Q: The target is a bacterial DUF2283 domain-containing protein, or one domain of it: MIKFSYDQQTDIFDIKFSDEKIIESEFIEETGLVVDYDENNKIVGIEILSFSKKTAENPELKTLAS

The starting binder is an antibody Fv: VH: DVQLVESGGGLVQPGGSLRLSCTVSGISLSRRSITWVRQAPGKGLEYIGYISRSGSTYYADSVKGRFTISKDTSKNTVYLQMNSLRAEDTAVYYCARIVGDIRALALWGQGTLVTVSS VL: DIQMTQSPSTLSASVGDRVTITCQSSQNVYGNYGLSWYQQKPGKAPKLLIYWASSLESGVPSRFSGSGSGTEFTLTISSLQPDDFATYYCAGISVFFTVTFGQGTKLEIK

A model of the two together, with the target as the first chain:
Amino acid sequence: MIKFSYDQQTDIFDIKFSDEKIIESEFIEETGLVVDYDENNKIVGIEILSFSKKTAENPELKTLAS
Amino acid sequence: DVQLVESGGGLVQPGGSLRLSCTVSGISLSRRSITWVRQAPGKGLEYIGYISRSGSTYYADSVKGRFTISKDTSKNTVYLQMNSLRAEDTAVYYCARIVGDIRALALWGQGTLVTVSS
Amino acid sequence: DIQMTQSPSTLSASVGDRVTITCQSSQNVYGNYGLSWYQQKPGKAPKLLIYWASSLESGVPSRFSGSGSGTEFTLTISSLQPDDFATYYCAGISVFFTVTFGQGTKLEIK
């Protein structure tokens, strides 16, 4: 089940594809995202940094944070 | 139970080279990141380098061009190759791990002392 | 290029005192997410106390707490114990997972 969450303190929008424990994360310069991986190196989530700046540029994104 | 153990420290002359090892137990280093931090005697902590999950390396300006981080997954070991050593490189060298979603150095080795002196 | 500034550099206090150490970053550090606090005793590796600016690491006594946001952060010890005399560091972690430490605060017995 895909879960969305927004942390207003950090301004990070998190998309979680699975409940598996994150054991590595990496900033992927080509996409500008942080990608989260489980112990089997499968992608379990992504993190969108500075989300409020991105919603200022594209207001439709605010519905994902609420 | 994850453990990090540094080794390879010792006395070396200015301009010399030394290779440190960070041997890891409890997890595989395949697609795992390791950070190097040093501390000169009586001084604060200084980040010196990082090897990412994908094998990308990053270095502090103070060591860039002189230090190289590499990984040998068959030995579950990360190396810090230090060249063109200077007196200011004298420090205890730690390897440490940024653990997943914590975004903090949760796991530390005990450190290995490097002394650069004539 | 993130810089971390701790104050004070040295703090003298008595057992039972409430002490506060501050850390200021030159820019946001992964939001609050990249801000952490460490304790170090002589001859030992640093020990993680606080991550995400305010979350207590497992096994750390509850008298330790972290707060702050943006570029200003604090570590508080609510009632100082003898085991708490040590050097404390804040650290900021960049989006590239590179680390910048504050200069450290030595907490000494008065």
């Amino acid at each position: 089940m895909i879960k969305f969450s927004y942390d207003q303190q950090t301004d990070i929008f998190d998309i979680k594809f699975s409940d598996e424990k994150i054991i590595e994360s990496e900033f992927i310069e080509e996409t500008g995202l942080v990608v989260d991986y489980d112990e089997n190196n499968k992608i379990v989530g992504i993190e969108i940094l500075s989300f409020s700046k991105k919603t200022a540029e594209n207001p439709e994104l605010k519905t994902l944070a609420s | 139970d994850v453990q990090l153990v540094e080794s390879g420290g010792g006395l070396v002359q200015p301009g010399g080279s030394l290779r440190l090892s960070c041997t890891v137990s409890g997890i595989s280093l395949s697609r795992r990141s390791i950070t190097w931090v040093r501390q000169a005697p009586g001084k604060g902590l200084e980040y010196i380098g990082y090897i990412s999950r994908s094998g990308s390396t990053y270095y502090a300006d103070s060591v860039k061009g002189r230090f190289t981080i590499s990984k040998d997954t068959s030995k579950n070991t990360v190396y810090l190759q230090m060249n063109s050593l200077r007196a200011e490189d004298t420090a205890v060298y730690y390897c440490a791990r940024i653990v997943g979603d914590i975004r903090a150095l949760a796991l530390w080795g005990q450190g290995t002392l490097v002394t650069v002196s004539s | 290029d993130i810089q971390m500034t701790q104050s004070p550099s040295t703090l003298s206090a008595s057992v039972g005192d409430r002490v506060t150490i501050t850390c200021q970053s030159s820019q946001n550090v992964y939001g609050n997410y990249g801000l952490s606090w460490y304790q170090q005793k002589p001859g030992k590796a640093p020990k993680l106390l606080i991550y995400w600016a305010s979350s207590l690491e497992s096994g750390v006594p509850s008298r330790f707490s972290g707060s702050g946001s943006g570029t200003e952060f604090t570590l508080t010890i609510s009632s100082l114990q003898p085991d708490d005399f040590a050097t404390y560091y804040c650290a900021g972690i960049s989006v590239f997972f590179t680390v910048t430490f504050g200069q450290g605060t030595k907490l000494e017995i008065k």

Where do they meet?

A: On an acidic surface around the target's Ile23 to Phe27 strand, with hydrophobic Val34 and Leu49 and loops carrying Gln9, Glu39 and Asn41. Target residues have no prefix, while H: and L: mark the antibody's heavy and light chains, each numbered sequentially. All structures and outcomes here are computed, not measured.

Q: Would ordering H:Ser54Pro with H:Arg97Ser improve on the starting parent?

A: No, predicted binding is far worse. In the parent, H:Ser54 in CDR-H2 hydrogen-bonds to Glu26, while H:Arg97 in CDR-H3 forms a salt bridge with Glu24 and bonds to the Ile23 backbone. Proline lacks the hydroxyl and serine the charge, so either could be responsible. No reliable pose emerges.

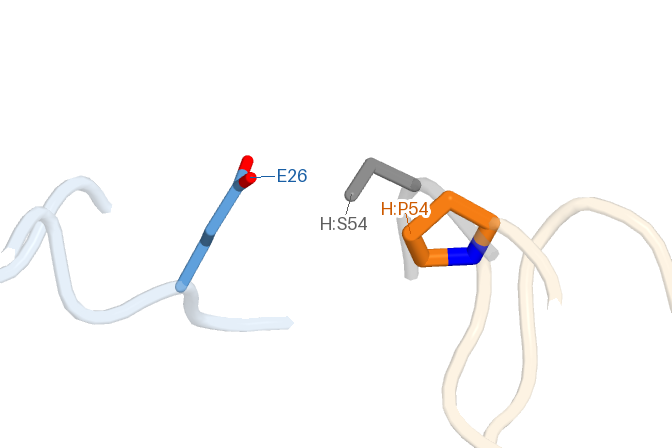
H:Ser54Pro beside Glu26, with the old side chain gray, the new one orange and target residues blue. In every panel, a dashed line is a polar contact in that particular model; the text goes by what most predictions agree on, which may be fewer bonds.

Q: Would I regret ordering H:Arg32Lys, H:Arg53His and H:Ser54Asp together?

A: Probably; modelled binding gets worse. H:Arg32 in CDR-H1 bonds to Asn41 and the Glu39 backbone, and H:Arg53 lies against Glu24 and Tyr37. The new pose is uncertain, but shorter side chains may not reach, and aspartate could repel Glu26.

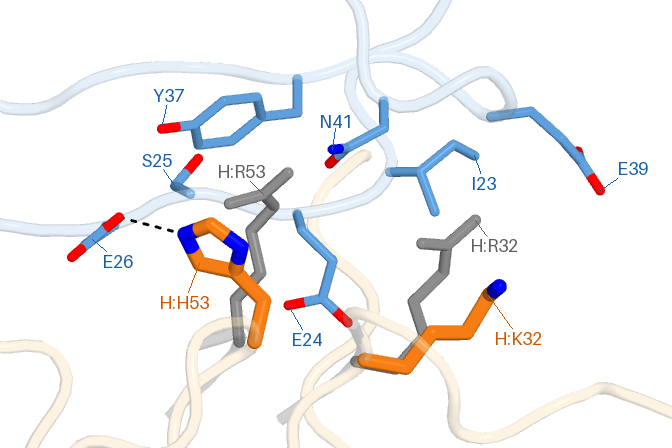
H:Arg53His and H:Arg32Lys near Glu24, Tyr37, Glu39 and Asn41.

Q: Does H:Arg32Ser with H:Ser33Tyr and L:Gly31Ala bind better or worse than the parent?

A: Far worse, by prediction, with no trustworthy pose. Serine cannot match the reach of H:Arg32, and tyrosine may crowd the spot where H:Ser33 grips Glu24 through both backbone and side chain. L:Gly31 only grazes Thr10 in the parent.

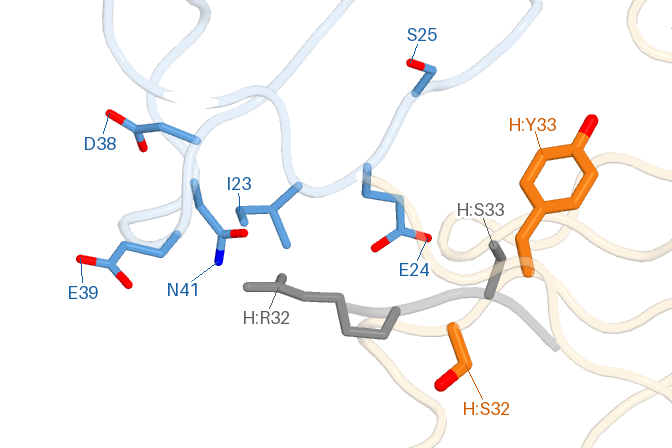
H:Arg32Ser and H:Ser33Tyr near Ile23, Glu24, Glu39 and Asn41.

Q: Should H:Ser30Thr with H:Arg97Leu count as a gain-of-binding variant?

A: No, the computed loss is large, and the pose is again unresolved. H:Ser30 only brushes Asn41, so the likelier cause is leucine's inability to pair with Glu24, though neither mutation is tested alone.

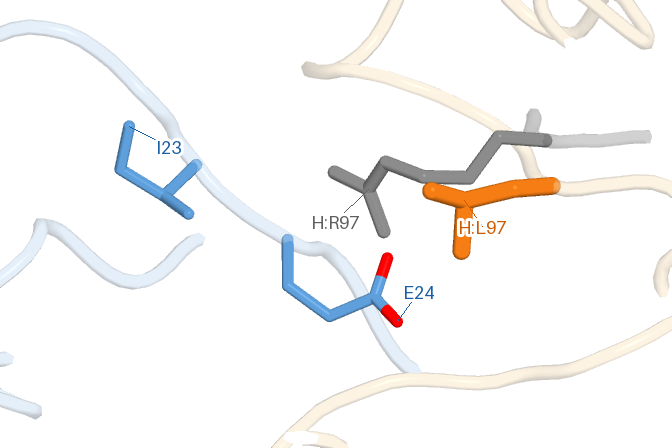
H:Arg97Leu beside Ile23 and Glu24.

Q: Would H:Arg31Asp, L:Tyr33Phe and L:Phe97Tyr give me a better binder?

A: No, the prediction is about equivalent. H:Asp31 adds a hydrogen bond to its neighbour Asn41. In CDR-L3, L:Tyr97 bonds to the Ser25 backbone but gives up the phenylalanine's packing on Glu26. L:33 has no steady contact either way. The pose shifts and H:Arg32 loses its Asn41 bond, so gains and losses may cancel.

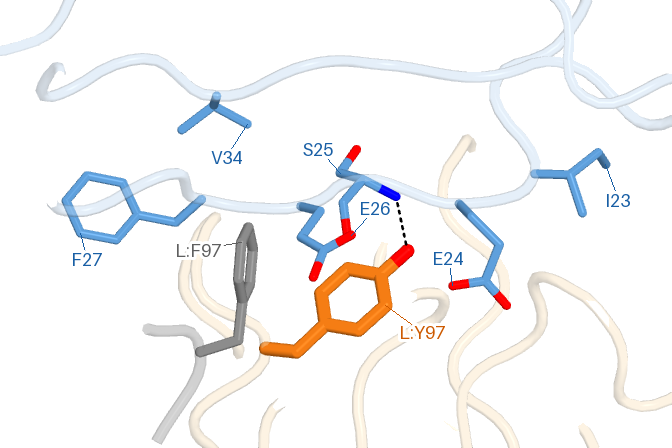
L:Phe97Tyr near Ser25, Glu26 and Phe27.

Q: Is H:Arg31Leu with L:Phe97Pro something I'd regret ordering?

A: No, it improves predicted binding and becomes the parent. H:Leu31 rests on Asn41 as arginine did, while L:Pro97 lets go of Ser25 and Glu26. Elsewhere, H:Arg53 gains packing on Glu26, L:Asn28 bonds to the Gln9 backbone, and L:Val95 leaves Leu49. The contacts do not clearly explain the improvement.

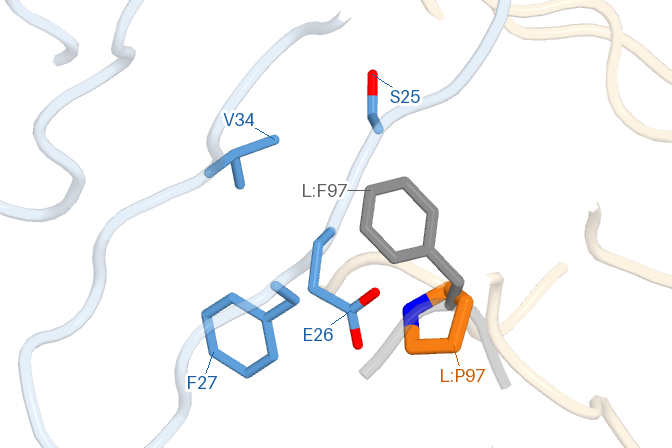
L:Phe97Pro near Ser25, Glu26 and Phe27.

Q: I'm considering L:Pro97Leu alone. Better or worse than the parent?

A: Worse; modelled binding drops. Leucine restores packing on Ser25 and Glu26, and L:Val95 returns to Leu49, so the contacts don't account for the decline. More touching need not mean a better fit.

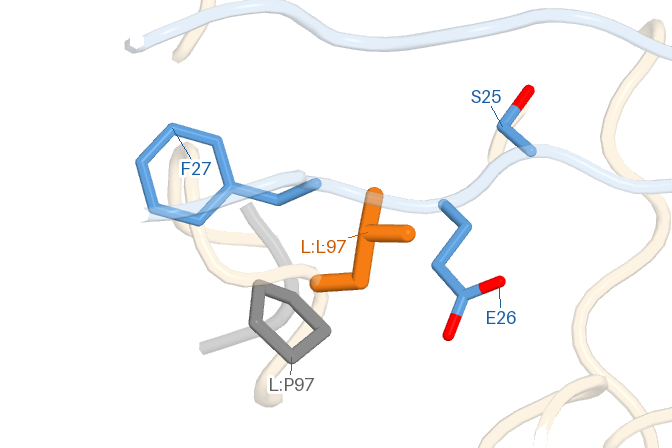
L:Pro97Leu beside Ser25, Glu26 and Phe27.

Q: Is H:Ser52Tyr with H:Arg53Val and H:Gly100Asp a gain-of-binding variant?

A: No, it is expected to bind far worse. H:Tyr52 trades a hydrogen bond to Glu26 for packing, and H:Val53 keeps Glu24 but loses Glu26 and Tyr37. Where glycine hardly met the target, H:Asp100 bonds to Ser25 but brings negative charge close to Glu24. Lost bonds and repulsion plausibly both contribute.

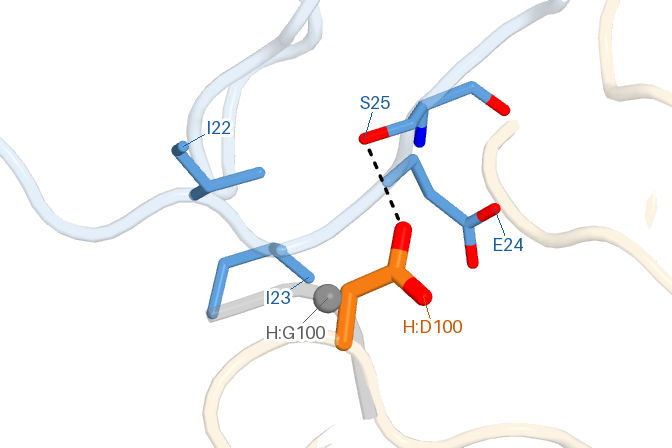
H:Gly100Asp beside Ile22, Ile23, Glu24 and Ser25.

Q: Would ordering H:Leu31Arg, L:Val95Glu and L:Pro97Leu get me a better binder?

A: Yes, a better predicted binder, and all three carry forward. H:Arg31 keeps the Asn41 contact. L:Glu95 skims Leu49 and Ser50, where valine had no steady contact, and L:Leu97 now covers Ser25, Glu26 and Phe27. In CDR-L1, L:Asn32 and L:Tyr33 engage the Gln9 loop as L:Asn28 releases it. Since L:Pro97Leu fared worse alone, its effect appears to depend on the accompanying mutations.

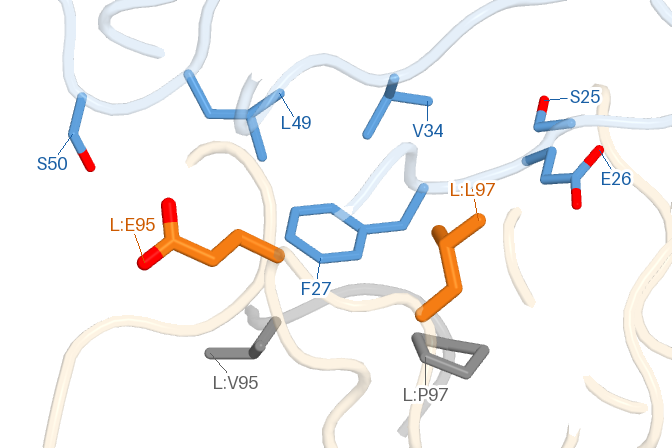
L:Pro97Leu and L:Val95Glu near Ser25, Glu26, Phe27, Leu49 and Ser50.

Q: Would I regret H:Arg32Tyr, L:Tyr30Arg and L:Leu97Gln?

A: Probably; computed binding is far worse. H:Tyr32 loses the bond to the Glu39 backbone. L:Arg30 turns a hydrogen bond with Glu47 into a salt bridge but abandons Val34 and Leu49, and L:Gln97 swaps its packing for a bond to the Ser25 backbone. The new polar contacts seemingly cannot repay these losses.

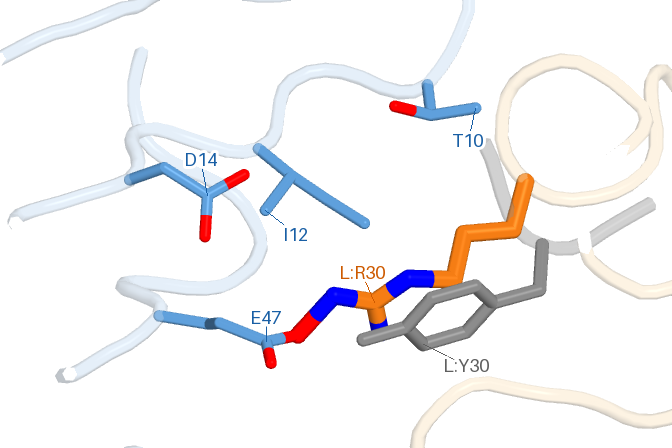
L:Tyr30Arg near Ile12 and Glu47, with the old binder laid onto the new pose.

Q: Does L:Phe96Ser bind better or worse than the parent?

A: Better; predicted binding improves, making this candidate the parent. Serine still sits against Phe27, and neighbouring L:Glu95 gains a hydrogen bond to Ser50. The smaller side chain may let CDR-L3 settle more comfortably.

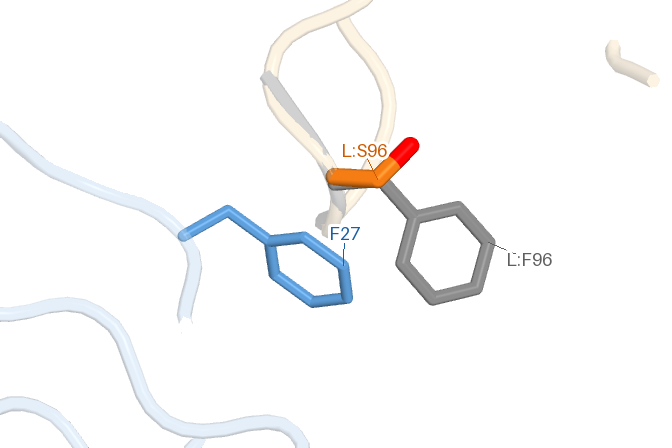
L:Phe96Ser beside Phe27.

Q: Should H:Arg31Gly be considered a gain of binding?

A: No, it is modelled as about neutral, so arginine stays. Glycine gives up most of the Asn41 contact, suggesting that this side chain contributes little.

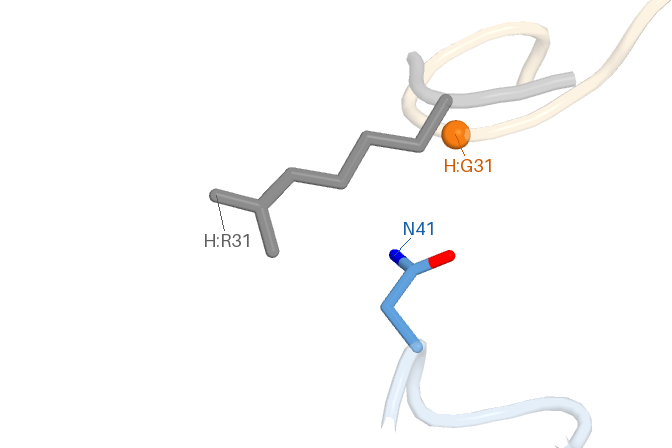
H:Arg31Gly beside Asn41.

Q: Would L:Glu95Gly give me a better binder?

A: No, a worse one in the predictions. Glycine loses the Ser50 bond and most of the packing on Leu49, and H:Arg32 loses its bonds to Glu39 and Asn41. Glutamate may help hold the whole pose in place.

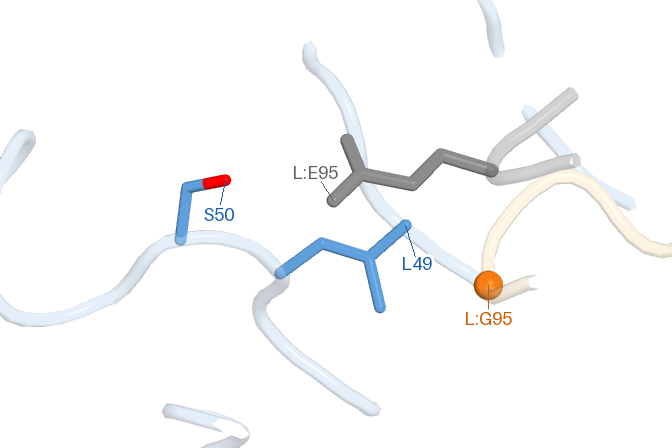
L:Glu95Gly beside Leu49 and Ser50.

Q: Is L:Tyr33Asn a mutation I'd regret ordering?

A: Probably; expected binding gets worse. The tyrosine ring lies against Gln9 and Thr10, whereas asparagine only brushes Thr10, presumably being too small to cover that loop.

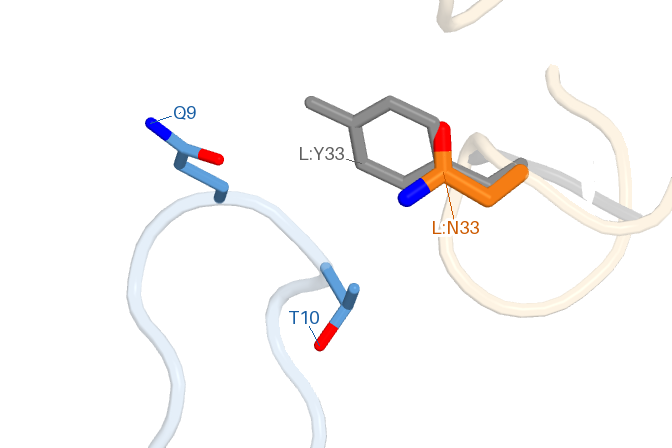
L:Tyr33Asn beside Gln9 and Thr10.

Q: I'm weighing H:Tyr50Phe. Does it bind better or worse?

A: Neither; the prediction is about the same, and the parent stays. H:Tyr50 in CDR-H2 scarcely reaches Phe27 and phenylalanine makes no steady contact, so the hydroxyl seems dispensable.

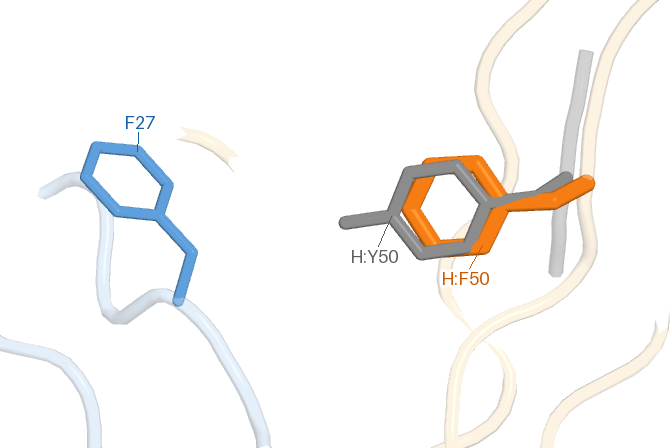
H:Tyr50Phe near Phe27.

Q: Which design comes out best overall?

A: The one carrying L:Val95Glu, L:Phe96Ser and L:Phe97Leu, all in CDR-L3. It is predicted to bind far better than the start, with a confidently modelled interface.

Its sequence is: VH: DVQLVESGGGLVQPGGSLRLSCTVSGISLSRRSITWVRQAPGKGLEYIGYISRSGSTYYADSVKGRFTISKDTSKNTVYLQMNSLRAEDTAVYYCARIVGDIRALALWGQGTLVTVSS VL: DIQMTQSPSTLSASVGDRVTITCQSSQNVYGNYGLSWYQQKPGKAPKLLIYWASSLESGVPSRFSGSGSGTEFTLTISSLQPDDFATYYCAGISESLTVTFGQGTKLEIK

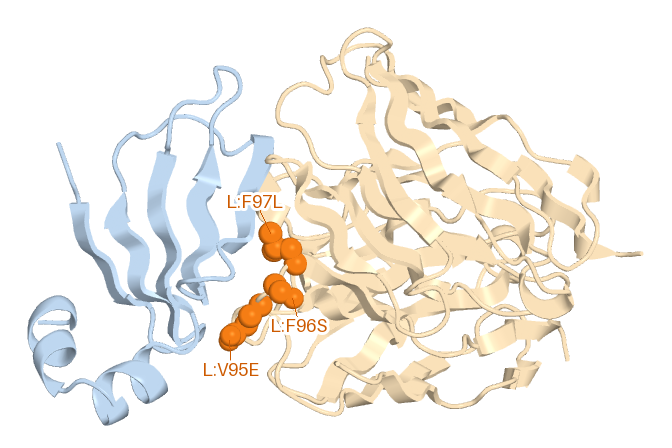
The final complex, with the target pale blue, the binder pale orange and side chains that differ from the start as orange spheres.

Q: So what does this target want from a binder?

A: The predictions favor positive charges and hydrogen-bond donors facing its acidic residues: H:Arg97 and H:Ser33 at Glu24, H:Ser52 and H:Ser54 at Glu26, H:Arg32 at Glu39 and Asn41, H:Arg53 at Tyr37, and H:Arg103 at Asp36 and Glu47. Evidence for these comes from contacts and combined mutations, so their individual worth is uncertain.

On the light chain, single mutations support glutamate at L:95 reaching Ser50, small serine at L:96 against Phe27, and a ring at L:33 over Gln9 and Thr10. L:Tyr30 covers Val34 and Leu49, while leucine at L:97 seems to suit only some backgrounds. H:31 and H:50 tolerate the changes tried.

The predictions argue against removing the anchoring arginines, enlarging the serines facing Glu24 and Glu26, placing acids beside those glutamates, or trading hydrophobic packing for an isolated polar contact.